# Mutating a minibinder against CsgB

The target is the curli production assembly protein CsgB from Pseudomonas taeanensis.

Target sequence: MRTGIATALLALCELAAPLSAADLADNFDLAVGGGWSALAQAWQGGQRAYVIQHGSAQQAQLSQQGRGSLALIVQAGAEQEAAILQQGEQQMAAISQFGYGNAASISQVGADNRALIVQSGTANGARIEQAGDGLSSGIRQFGNGQNVLVRQYR

Starting binder: MKKFKFYDEDGDLISELELELGDGYIEAEQWAKDDDDDDKEKLLFRLRYDNDDDDDEELKIEYDIKFKEE

Folding the sequences together gives this model.
């Protein structure tokens, strides 16, 4: 059986992150009001990216330019796509996908922006685009065939 | 497909939402930092849609800014 495992994009070490990806996933739950705080507490000031993939045909892309940004992608199921693009400083982005054929992308330009996408189900699409400072957006989809795009400028 | 544009008090566009409804539950939210307190966030909008209830198909938009549906 082939399991999709993606390596975090930390430039310092391939062997282990200071925090395990499982620990971050266990503490990351934006739906219960603790997610952003837990993510901020796990973040240690550097540029950090975590990808956790379980299942088959999962695709994740992360691009971080600047400083102090944190990105997390969690995928479970099959044939799901996730992308996080961060430019600037202190960006926080998370994508959680559970199911089949979901697609999500987050693009952040500026400083102190936060974005969350949670998808559960089949063939859902979500996109968040933020350009500014101190912006927060979230999309939660629990169903099938839903598409949501949010653009936030200020 | 539904499209929404949100504007500030000066009439400047601050966000856009595009939505294609399917089965189930959708929630989309936007927050911004409070002008007076960087530690606080204020809700700009929250859209909720759930078509799994019995007879009720509800699209609820809660907002603290102007919006315009296209």
């Amino acid at each position: 059986m082939r399991t999709g495992i993606a390596t975090a994009l930390l430039a310092l070490c391939e062997l282990a992150a200071p925090l395990s990806a499982a620990d971050l996933a266990d503490n990351f739950d934006l739906a219960v009001g603790g997610g952003w705080s837990a993510l901020a507490q796990a973040w240690q000031g550097g540029q950090r990216a975590y990808v956790i993939q379980h299942g088959s045909a999962q695709q994740a892309q992360l691009s971080q330019q600047g400083r102090g940004s944190l990105a997390l992608i969690v995928q479970a199921g099959a044939e799901q796509e996730a992308a996080i693009l961060q430019q600037g400083e202190q960006q926080m982005a998370a994508i959680s996908q559970f199911g089949y054929g979901n697609a999500a992308s987050i693009s952040q330009v500026g400083a102190d922006n936060r974005a969350l996408i949670v998808q559960s189900g089949t063939a859902n699409g979500a996109r968040i685009e933020q350009a500014g400072d101190g912006l927060s957006s979230g999309i939660r989809q629990f169903g099938n065939g839903q598409n949501v795009l949010v653009r936030q400028y200020r | 497909m539904k499209k929404f544009k949100f504007y500030d008090e000066d009439g400047d566009l601050i966000s856009e939402l595009e939505l294609e409804l399917g089965d189930g539950y959708i929630e989309a939210e936007q927050w911004a930092k409070d002008d007076d307190d960087d530690d606080k966030e204020k809700l700009l909008f929250r859209l909720r849609y759930d078509n799994d209830d019995d007879d009720d198909e509800e699209l609820k938009i809660e907002y603290d800014i102007k919006f315009k549906e296209e």

The structures and effects described here are computed predictions, unverified by experiment.

## Trial 1: p.Leu13Phe, p.Glu18Asp, p.Ala28Arg

Binder Leu13 rests against target Tyr153, Glu18 pairs its backbone with target Leu149 and salt-bridges Arg151, and Ala28 grazes the target near Gly138. With these mutations, the predicted complex seems far more loosely bound. No reliable pose emerges. Aspartate may be too short for Arg151, or arginine too bulky for position 28.

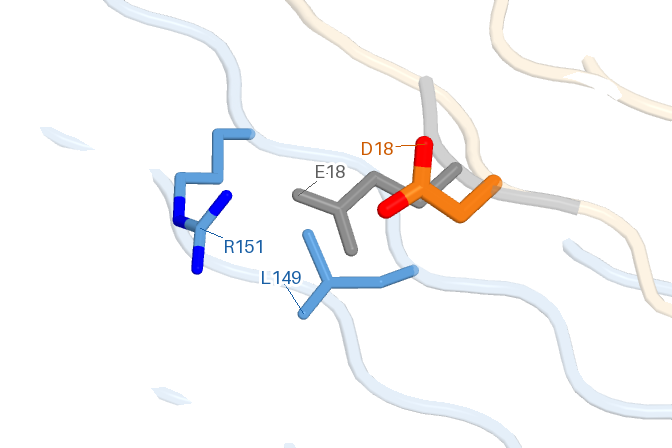
p.Glu18Asp overlaid on the earlier pose near target Leu149 and Arg151, with old side chains gray, new ones orange and target residues blue. Throughout, dashed lines are the polar contacts of just the one model drawn; some don't hold up in repeat predictions, and the text doesn't count them.

## Trial 2: p.Ser15Glu, p.Leu17Gly

Binder Ser15 lies against target Gln152, and Leu17 brushes target Val148 to Val150. Per the model, this pair probably impairs recognition severely. The binder has no dependable placement, perhaps because glycine loosens a strand that must pair with the target.

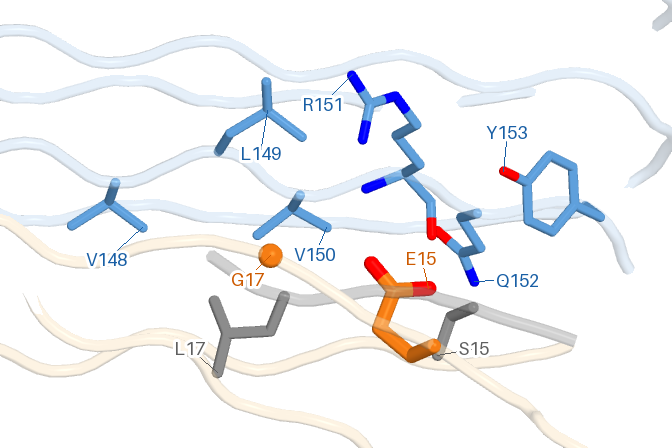
p.Ser15Glu and p.Leu17Gly on the earlier pose, beside target Val148 to Tyr153.

## Trial 3: p.Leu13Trp, p.Gly24His

Binder Leu13 contacts target Tyr153, while Gly24 sits in a loop skimming target Phe142, Gly143 and Gln146. Should the binder carry both mutations, its predicted affinity will fall sharply. The pose is uncertain. Both add bulk, and the loop may need glycine's conformational freedom.

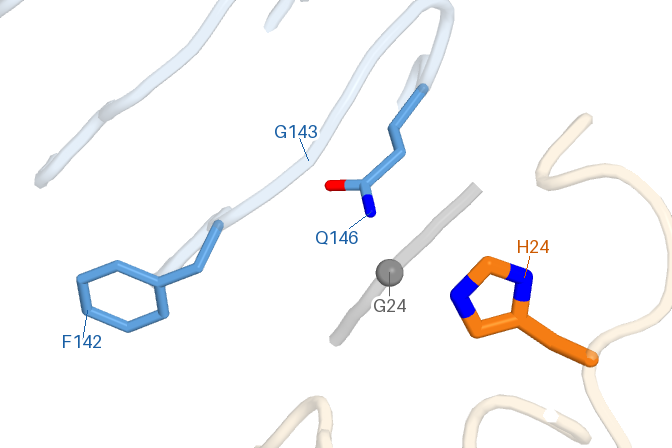
p.Gly24His on the earlier pose, near target Phe142, Gly143 and Gln146.

## Trial 4: p.Asp23Glu, p.Gln30Asn, p.Trp31Phe

Binder Asp23 makes backbone hydrogen bonds with target Asn144 and Gln146, as Trp31 does with Ser136 and Gln152. Binder Gln30 packs against target Ser137, Val150 and Gln152. According to the structural model, these mutations increase binding, and they become the working design.

The backbone bonds survive. Glu23 adds a hydrogen bond to target Asn144, and Asn30 trades its Val150 contact for one to Ser137. Binder Ser15 also leaves target Gln152 to bond with the Arg151 backbone. Better-matched polar side chains may explain the gain, though no single mutation can be credited.

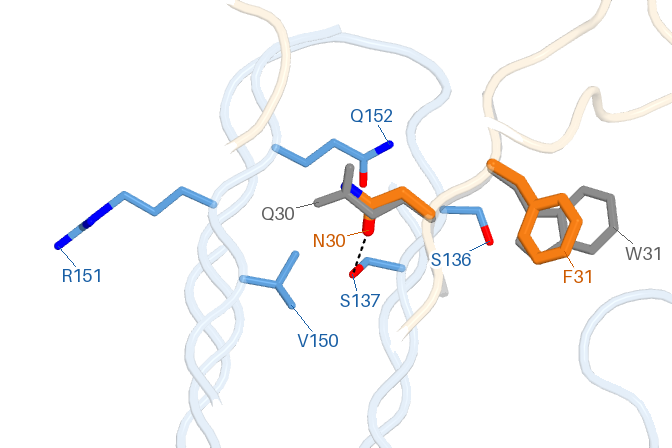
p.Gln30Asn and p.Trp31Phe with target Ser136, Ser137, Val150 and Gln152.

## Trial 5: p.Tyr25Asn, p.Glu27Val

Binder Tyr25 packs against target Phe142, and Glu27 salt-bridges target Arg140. With these mutations, the modelled complex seems more loosely bound. Backbone pairing persists, but both side-chain interactions vanish, and binder Ile14 leaves target Arg154. Pairing alone apparently cannot replace aromatic packing and charge complementarity.

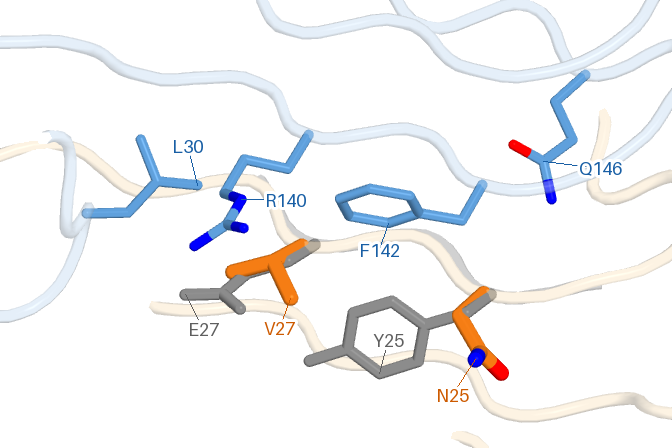
p.Tyr25Asn and p.Glu27Val beside target Arg140, Phe142 and Gln146.

## Trial 6: p.Leu17Val, p.Asp64Asn

Binder Leu17 only brushes target Val148 to Val150, and loop residue Asp64 has no lasting target contact. Per the model, the pair probably enhances recognition, and both join the working design.

Val17 now packs against target Val150. Elsewhere, binder Glu29 settles against target Gly138, and Glu41 salt-bridges Arg114. Valine's branched side chain favors strands and plausibly fits better here, although Asn64, still making no contact, may contribute.

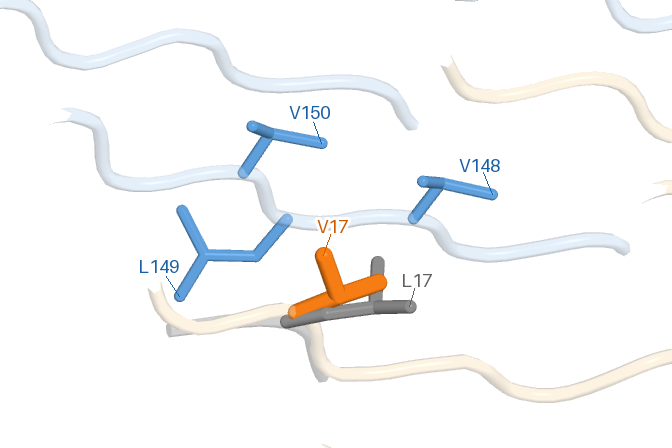
p.Leu17Val facing target Val148, Leu149 and Val150.

## Trial 7: p.Glu62Asp, p.Tyr63Lys

Binder Glu62 and Tyr63 occupy a loop that makes no steady contact with the target. Should the binder carry these mutations, its affinity is expected to rise. Both are carried forward. Neither new residue engages the target, so the contacts do not explain the gain.

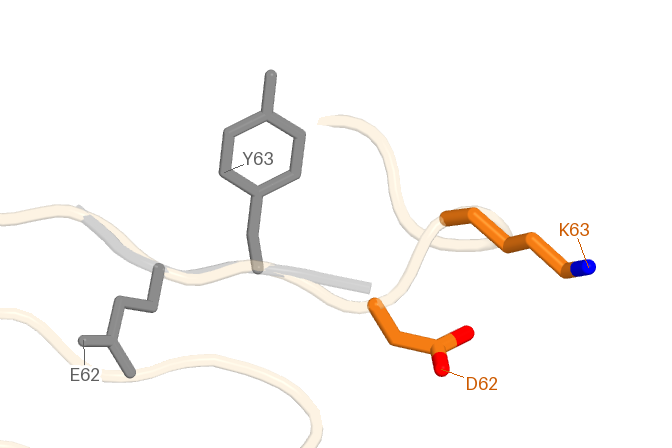
p.Glu62Asp and p.Tyr63Lys with the old binder overlaid on the new pose, and no target residue close enough to draw.

## Trial 8: p.Glu23Leu, p.Phe31Leu, p.Glu41Leu

Binder Glu23 hydrogen-bonds to target Asn144, Phe31 pairs with Ser136, and Glu41 engages Arg114 and Ser136. According to the structural model, the leucines greatly decrease binding. No convincing pose remains. Leucine cannot make the glutamates' polar bonds, and losing the ring at 31 may also matter.

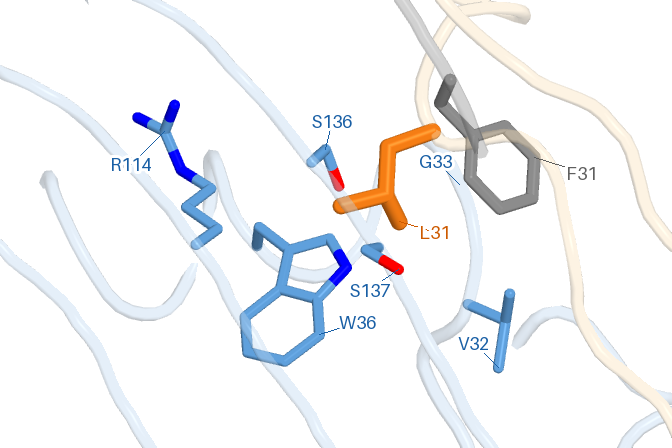
p.Phe31Leu on the earlier pose, near target Val32, Trp36, Arg114 and Ser136.

## Trial 9: p.Glu27Asp, p.Phe31Leu

Binder Glu27 pairs with and lies along target Arg140, while Phe31 pairs with target Ser136. With these mutations, the predicted complex seems much more loosely bound.

The pose shifts. Leu31 gains contacts with target Ser136 and Gln152, but Asp27 keeps only its backbone pairing, probably being too short to lie along Arg140. Binder Asp12 also loses target Arg154, and Glu16 its packing against Tyr153.

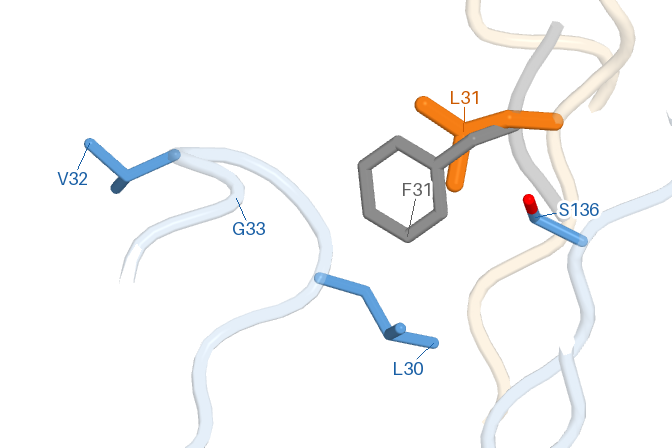
p.Phe31Leu among target Leu30, Val32, Gly33 and Ser136.

## Trial 10: p.Ile14Thr, p.Glu18Asn, p.Glu23Met

Binder Ile14 packs against target Arg154, Glu18 salt-bridges Arg151, and Glu23 bonds with Asn144 and Gln146. Per the model, these mutations probably impair recognition greatly.

Backbone pairing holds at each position, but those other interactions disappear, as do the salt bridges from binder Asp8 and Asp12 to target Arg154. The cost is likely cumulative.

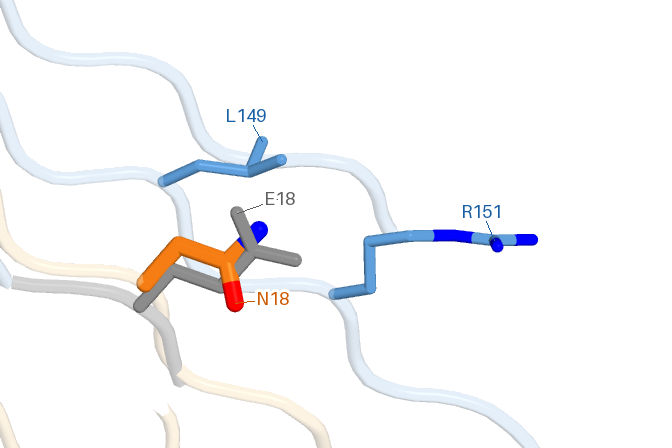
p.Glu18Asn beside target Leu149 and Arg151.

## Trial 11: p.Gly22Thr, p.Gly24Gln

These binder glycines lightly touch the target's turn between Phe142 and Gln146. Should the binder carry both mutations, its computed affinity will drop steeply. It finds no trustworthy pose. As with p.Gly24His, a side chain may crowd the loop or restrict its backbone angles.

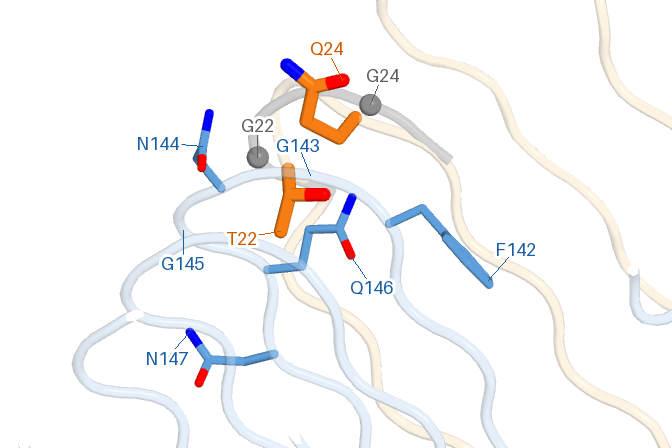
p.Gly22Thr and p.Gly24Gln on the earlier pose, along target Phe142 to Asn147.

## Trial 12: p.Val17Ala, p.Ala28Gln, p.Arg48Lys

Binder Val17 packs against target Val150, Ala28 grazes Gly138, Val148 and Val150, and Arg48 has no stable target contact. According to the structural model, this set strongly decreases binding.

Gln28 hydrogen-bonds to target Ser137 and Gly138 and contacts Val150, but Ala17 scarcely reaches Val150, and binder Asp8 and Asp12 release target Arg154. New hydrogen bonds apparently do not compensate for thinner hydrophobic packing.

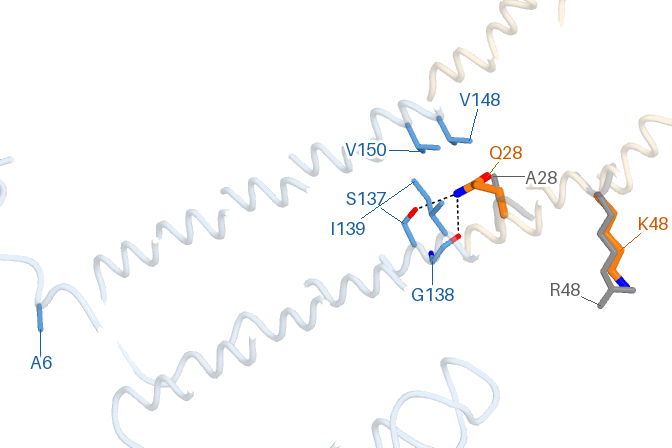
p.Ala28Gln and p.Arg48Lys, shown with target Ser137, Gly138, Val148 and Val150.

## Trial 13: p.Glu20Ser, p.Ile26Tyr

Binder Glu20 engages target Asn147 through backbone and side chain, and Ile26 packs against target Gln146 and Val148. With this pair, the modelled complex seems far more loosely bound.

Ser20 retains only backbone pairing. Tyr26 additionally reaches target Gln141, while binder Glu23 loses its side-chain bond to Asn144. Serine is probably too short, and the ring may crowd the turn.

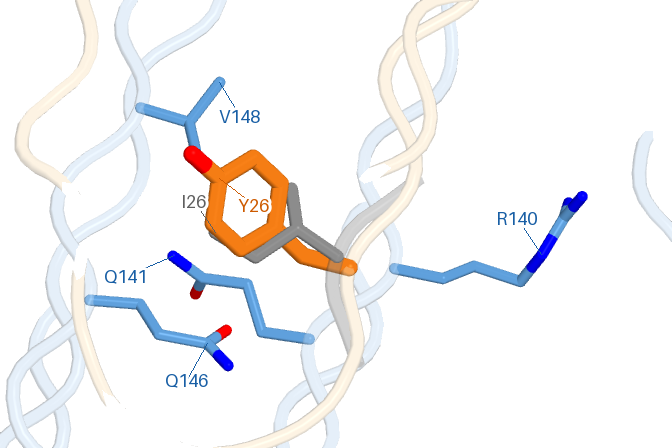
p.Ile26Tyr among target Arg140, Gln141, Gln146 and Val148.

## Trial 14: p.Ser15Asn, p.Asn30Ala, p.Phe31Tyr

Binder Ser15 hydrogen-bonds to the target's Arg151 backbone, Asn30 bonds to Ser137, and Phe31 pairs with Ser136. Per the model, these mutations probably impair recognition severely.

Tyr31 adds contacts with target Ser136 and Gln152, but Asn15 and Ala30 lose their predecessors' hydrogen bonds, and the salt bridges to target Arg154 break. Those polar losses plausibly dominate.

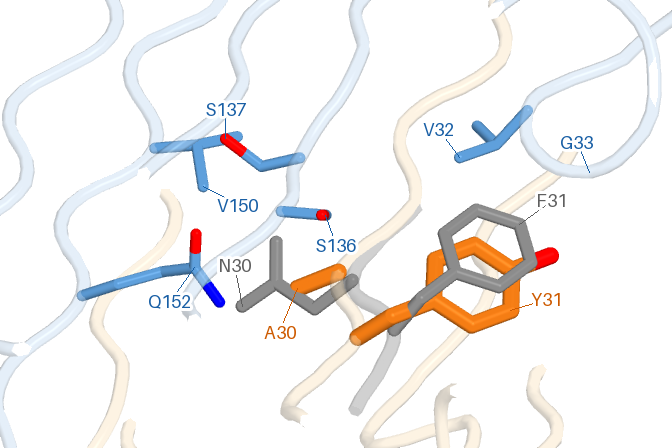
p.Asn30Ala and p.Phe31Tyr near target Ser136, Ser137, Val150 and Gln152.

## Trial 15: p.Leu13Glu, p.Glu16Pro, p.Ala28Gly

Binder Leu13 and Glu16 both contact target Tyr153, Glu16 also pairs with Arg151, and Ala28 skims Val148 and Val150. Should the binder carry these mutations, its predicted affinity will plunge. No credible pose is found. Proline lacks the amide hydrogen used in strand pairing, and glycine could further weaken the sheet.

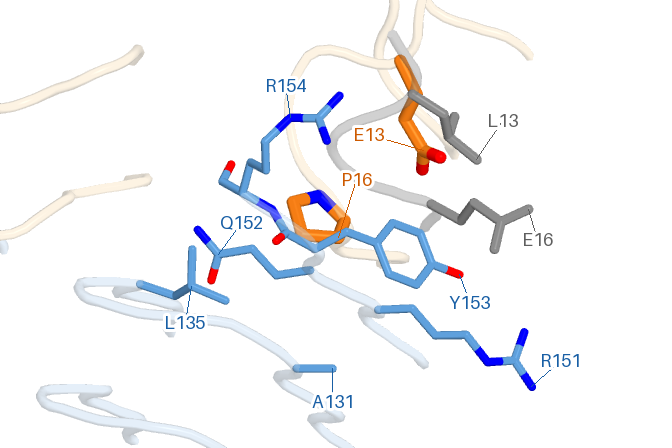
p.Leu13Glu and p.Glu16Pro on the earlier pose, beside target Arg151 to Arg154.

## Trial 16: p.Glu16Asp, p.Tyr25His

Binder Glu16 packs against and hydrogen-bonds to target Tyr153, while Tyr25 rests on target Phe142. According to the structural model, this pair decreases binding dramatically. The binder's position is unresolved. Both changes look conservative, but aspartate has less reach and histidine offers a smaller, more polar ring.

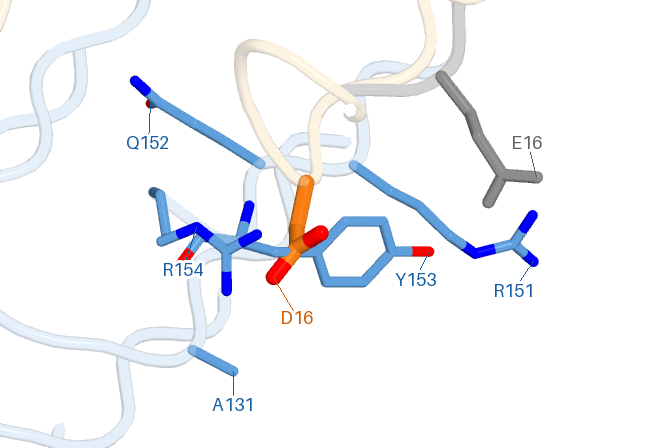
p.Glu16Asp on the earlier pose, near target Arg151 to Arg154.

## Trial 17: p.Glu23Arg, p.Ile26Leu

Binder Glu23 bonds with target Asn144 and Gln146, and Ile26 contacts Gln146 and Val148. With these mutations, the predicted complex seems about as tightly bound, and the working design stays unchanged.

Arg23 keeps the backbone bonds but not the side-chain bond, and Leu26 packs as isoleucine did. Some packing against target Tyr153 and Arg154 goes, as does a like-charge approach between binder Lys33 and target Arg114. The side-chain bond at 23 thus appears dispensable.

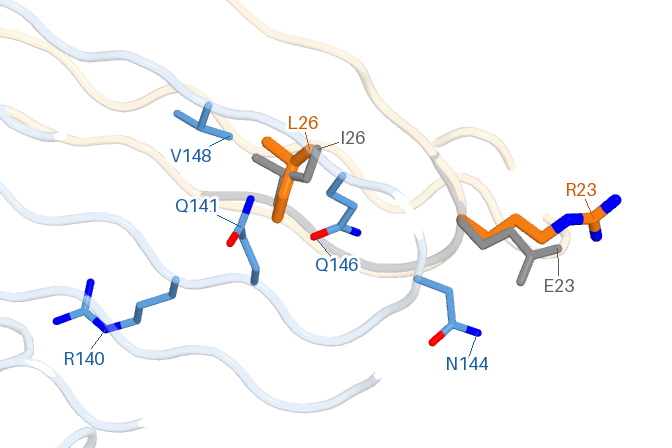
p.Glu23Arg and p.Ile26Leu beside target Asn144, Gln146 and Val148.

## Trial 18: p.Gly22Gln, p.Glu27Leu

Binder Gly22 skims target Asn144 to Gln146, and Glu27 lies along target Arg140. Per the model, the pair probably impairs recognition profoundly. There is no reliable pose to inspect. A constrained loop and the loss of a negative charge beside Arg140 are both plausible causes.

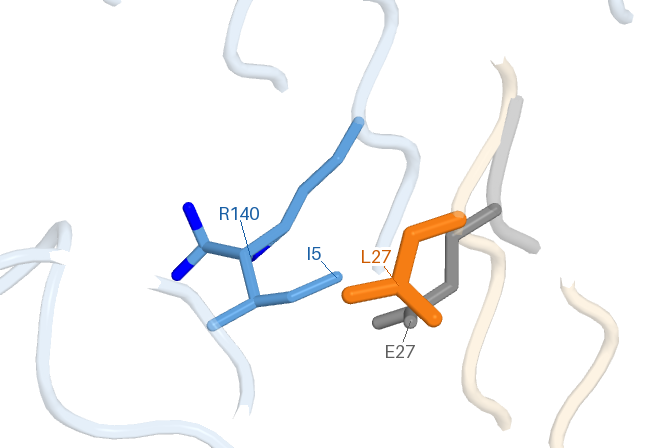
p.Glu27Leu on the earlier pose, with target Ile5 and Arg140.

## Trial 19: p.Ala28Val, p.Glu41Arg, p.Phe67Tyr

Binder Ala28 grazes target Gly138, Val148 and Val150, Glu41 engages Arg114 and Ser136, and Phe67 has no persistent target contact. Should the binder carry these mutations, its affinity is predicted to rise. All enter the working design.

Arg41 salt-bridges target Asp112, keeps the Ser136 bond, and hydrogen-bonds to the backbones of Asp112, Gly134 and Leu135. Binder Phe31 gains packing against target Ser136. This network may outweigh Arg41's proximity to positive Arg114 and the contacts lost by binder Ile14 and Ser15. Val28 and Tyr67 add no contacts, though they could help the fold.

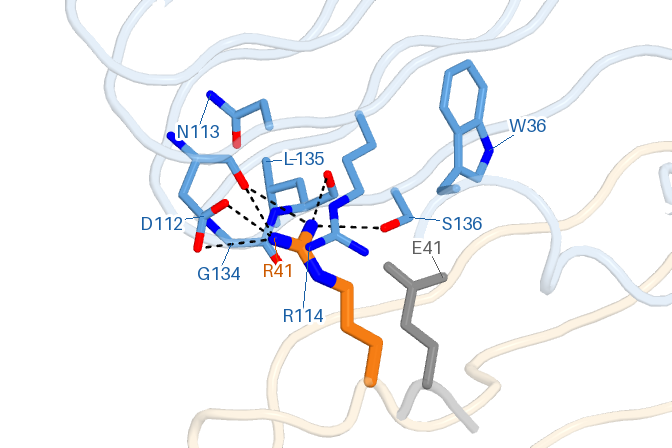
p.Glu41Arg among target Asp112, Arg114, Gly134, Leu135 and Ser136.

## The resulting design

The best design combines trials 4, 6, 7 and 19. It has a confidently modelled interface and is predicted to bind far better than the starting binder.

Final sequence: MKKFKFYDEDGDLISEVELELGEGYIEVENFAKDDDDDDKRKLLFRLRYDNDDDDDEELKIDKNIKYKEE

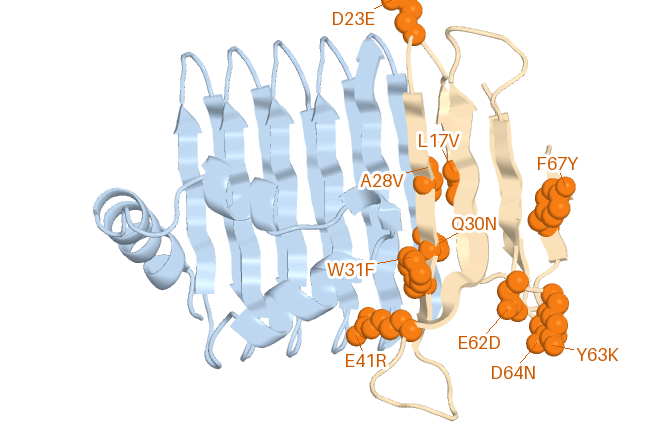
The final complex, with the target pale blue, the binder pale orange and side chains that differ from the start as orange spheres.

## What CsgB wants from a binder

The predictions favor a binder that extends the target's sheets through backbone pairing. Binder positions 14, 16, 18 and 20 follow target Tyr153 back to Asn147, while 23, 25, 27, 29, 31 and 33 follow Asn144 back to Gly134.

Between these strands, they favor medium-sized aliphatic residues facing target Val148 and Val150: valine at 17 and 28, leucine at 19, and isoleucine or leucine at 26. Glutamates at binder 16, 18, 20 and 27 have the length to lie along target Tyr153, Leu149, Asn147 and Arg140. Binder Leu13 suits target Tyr153, Tyr25 suits Phe142, Asn30 suits Ser137, and Phe31 suits Ser136. Binder Arg41 and Lys33 complement target Asp112, while position 23 accepts either charge.

The predictions disfavor proline or glycine in the pairing strands, shortening those glutamates, long side chains at 28, and replacing the glycines at 22 and 24. Since every trial combines mutations, these preferences for individual positions remain inferences.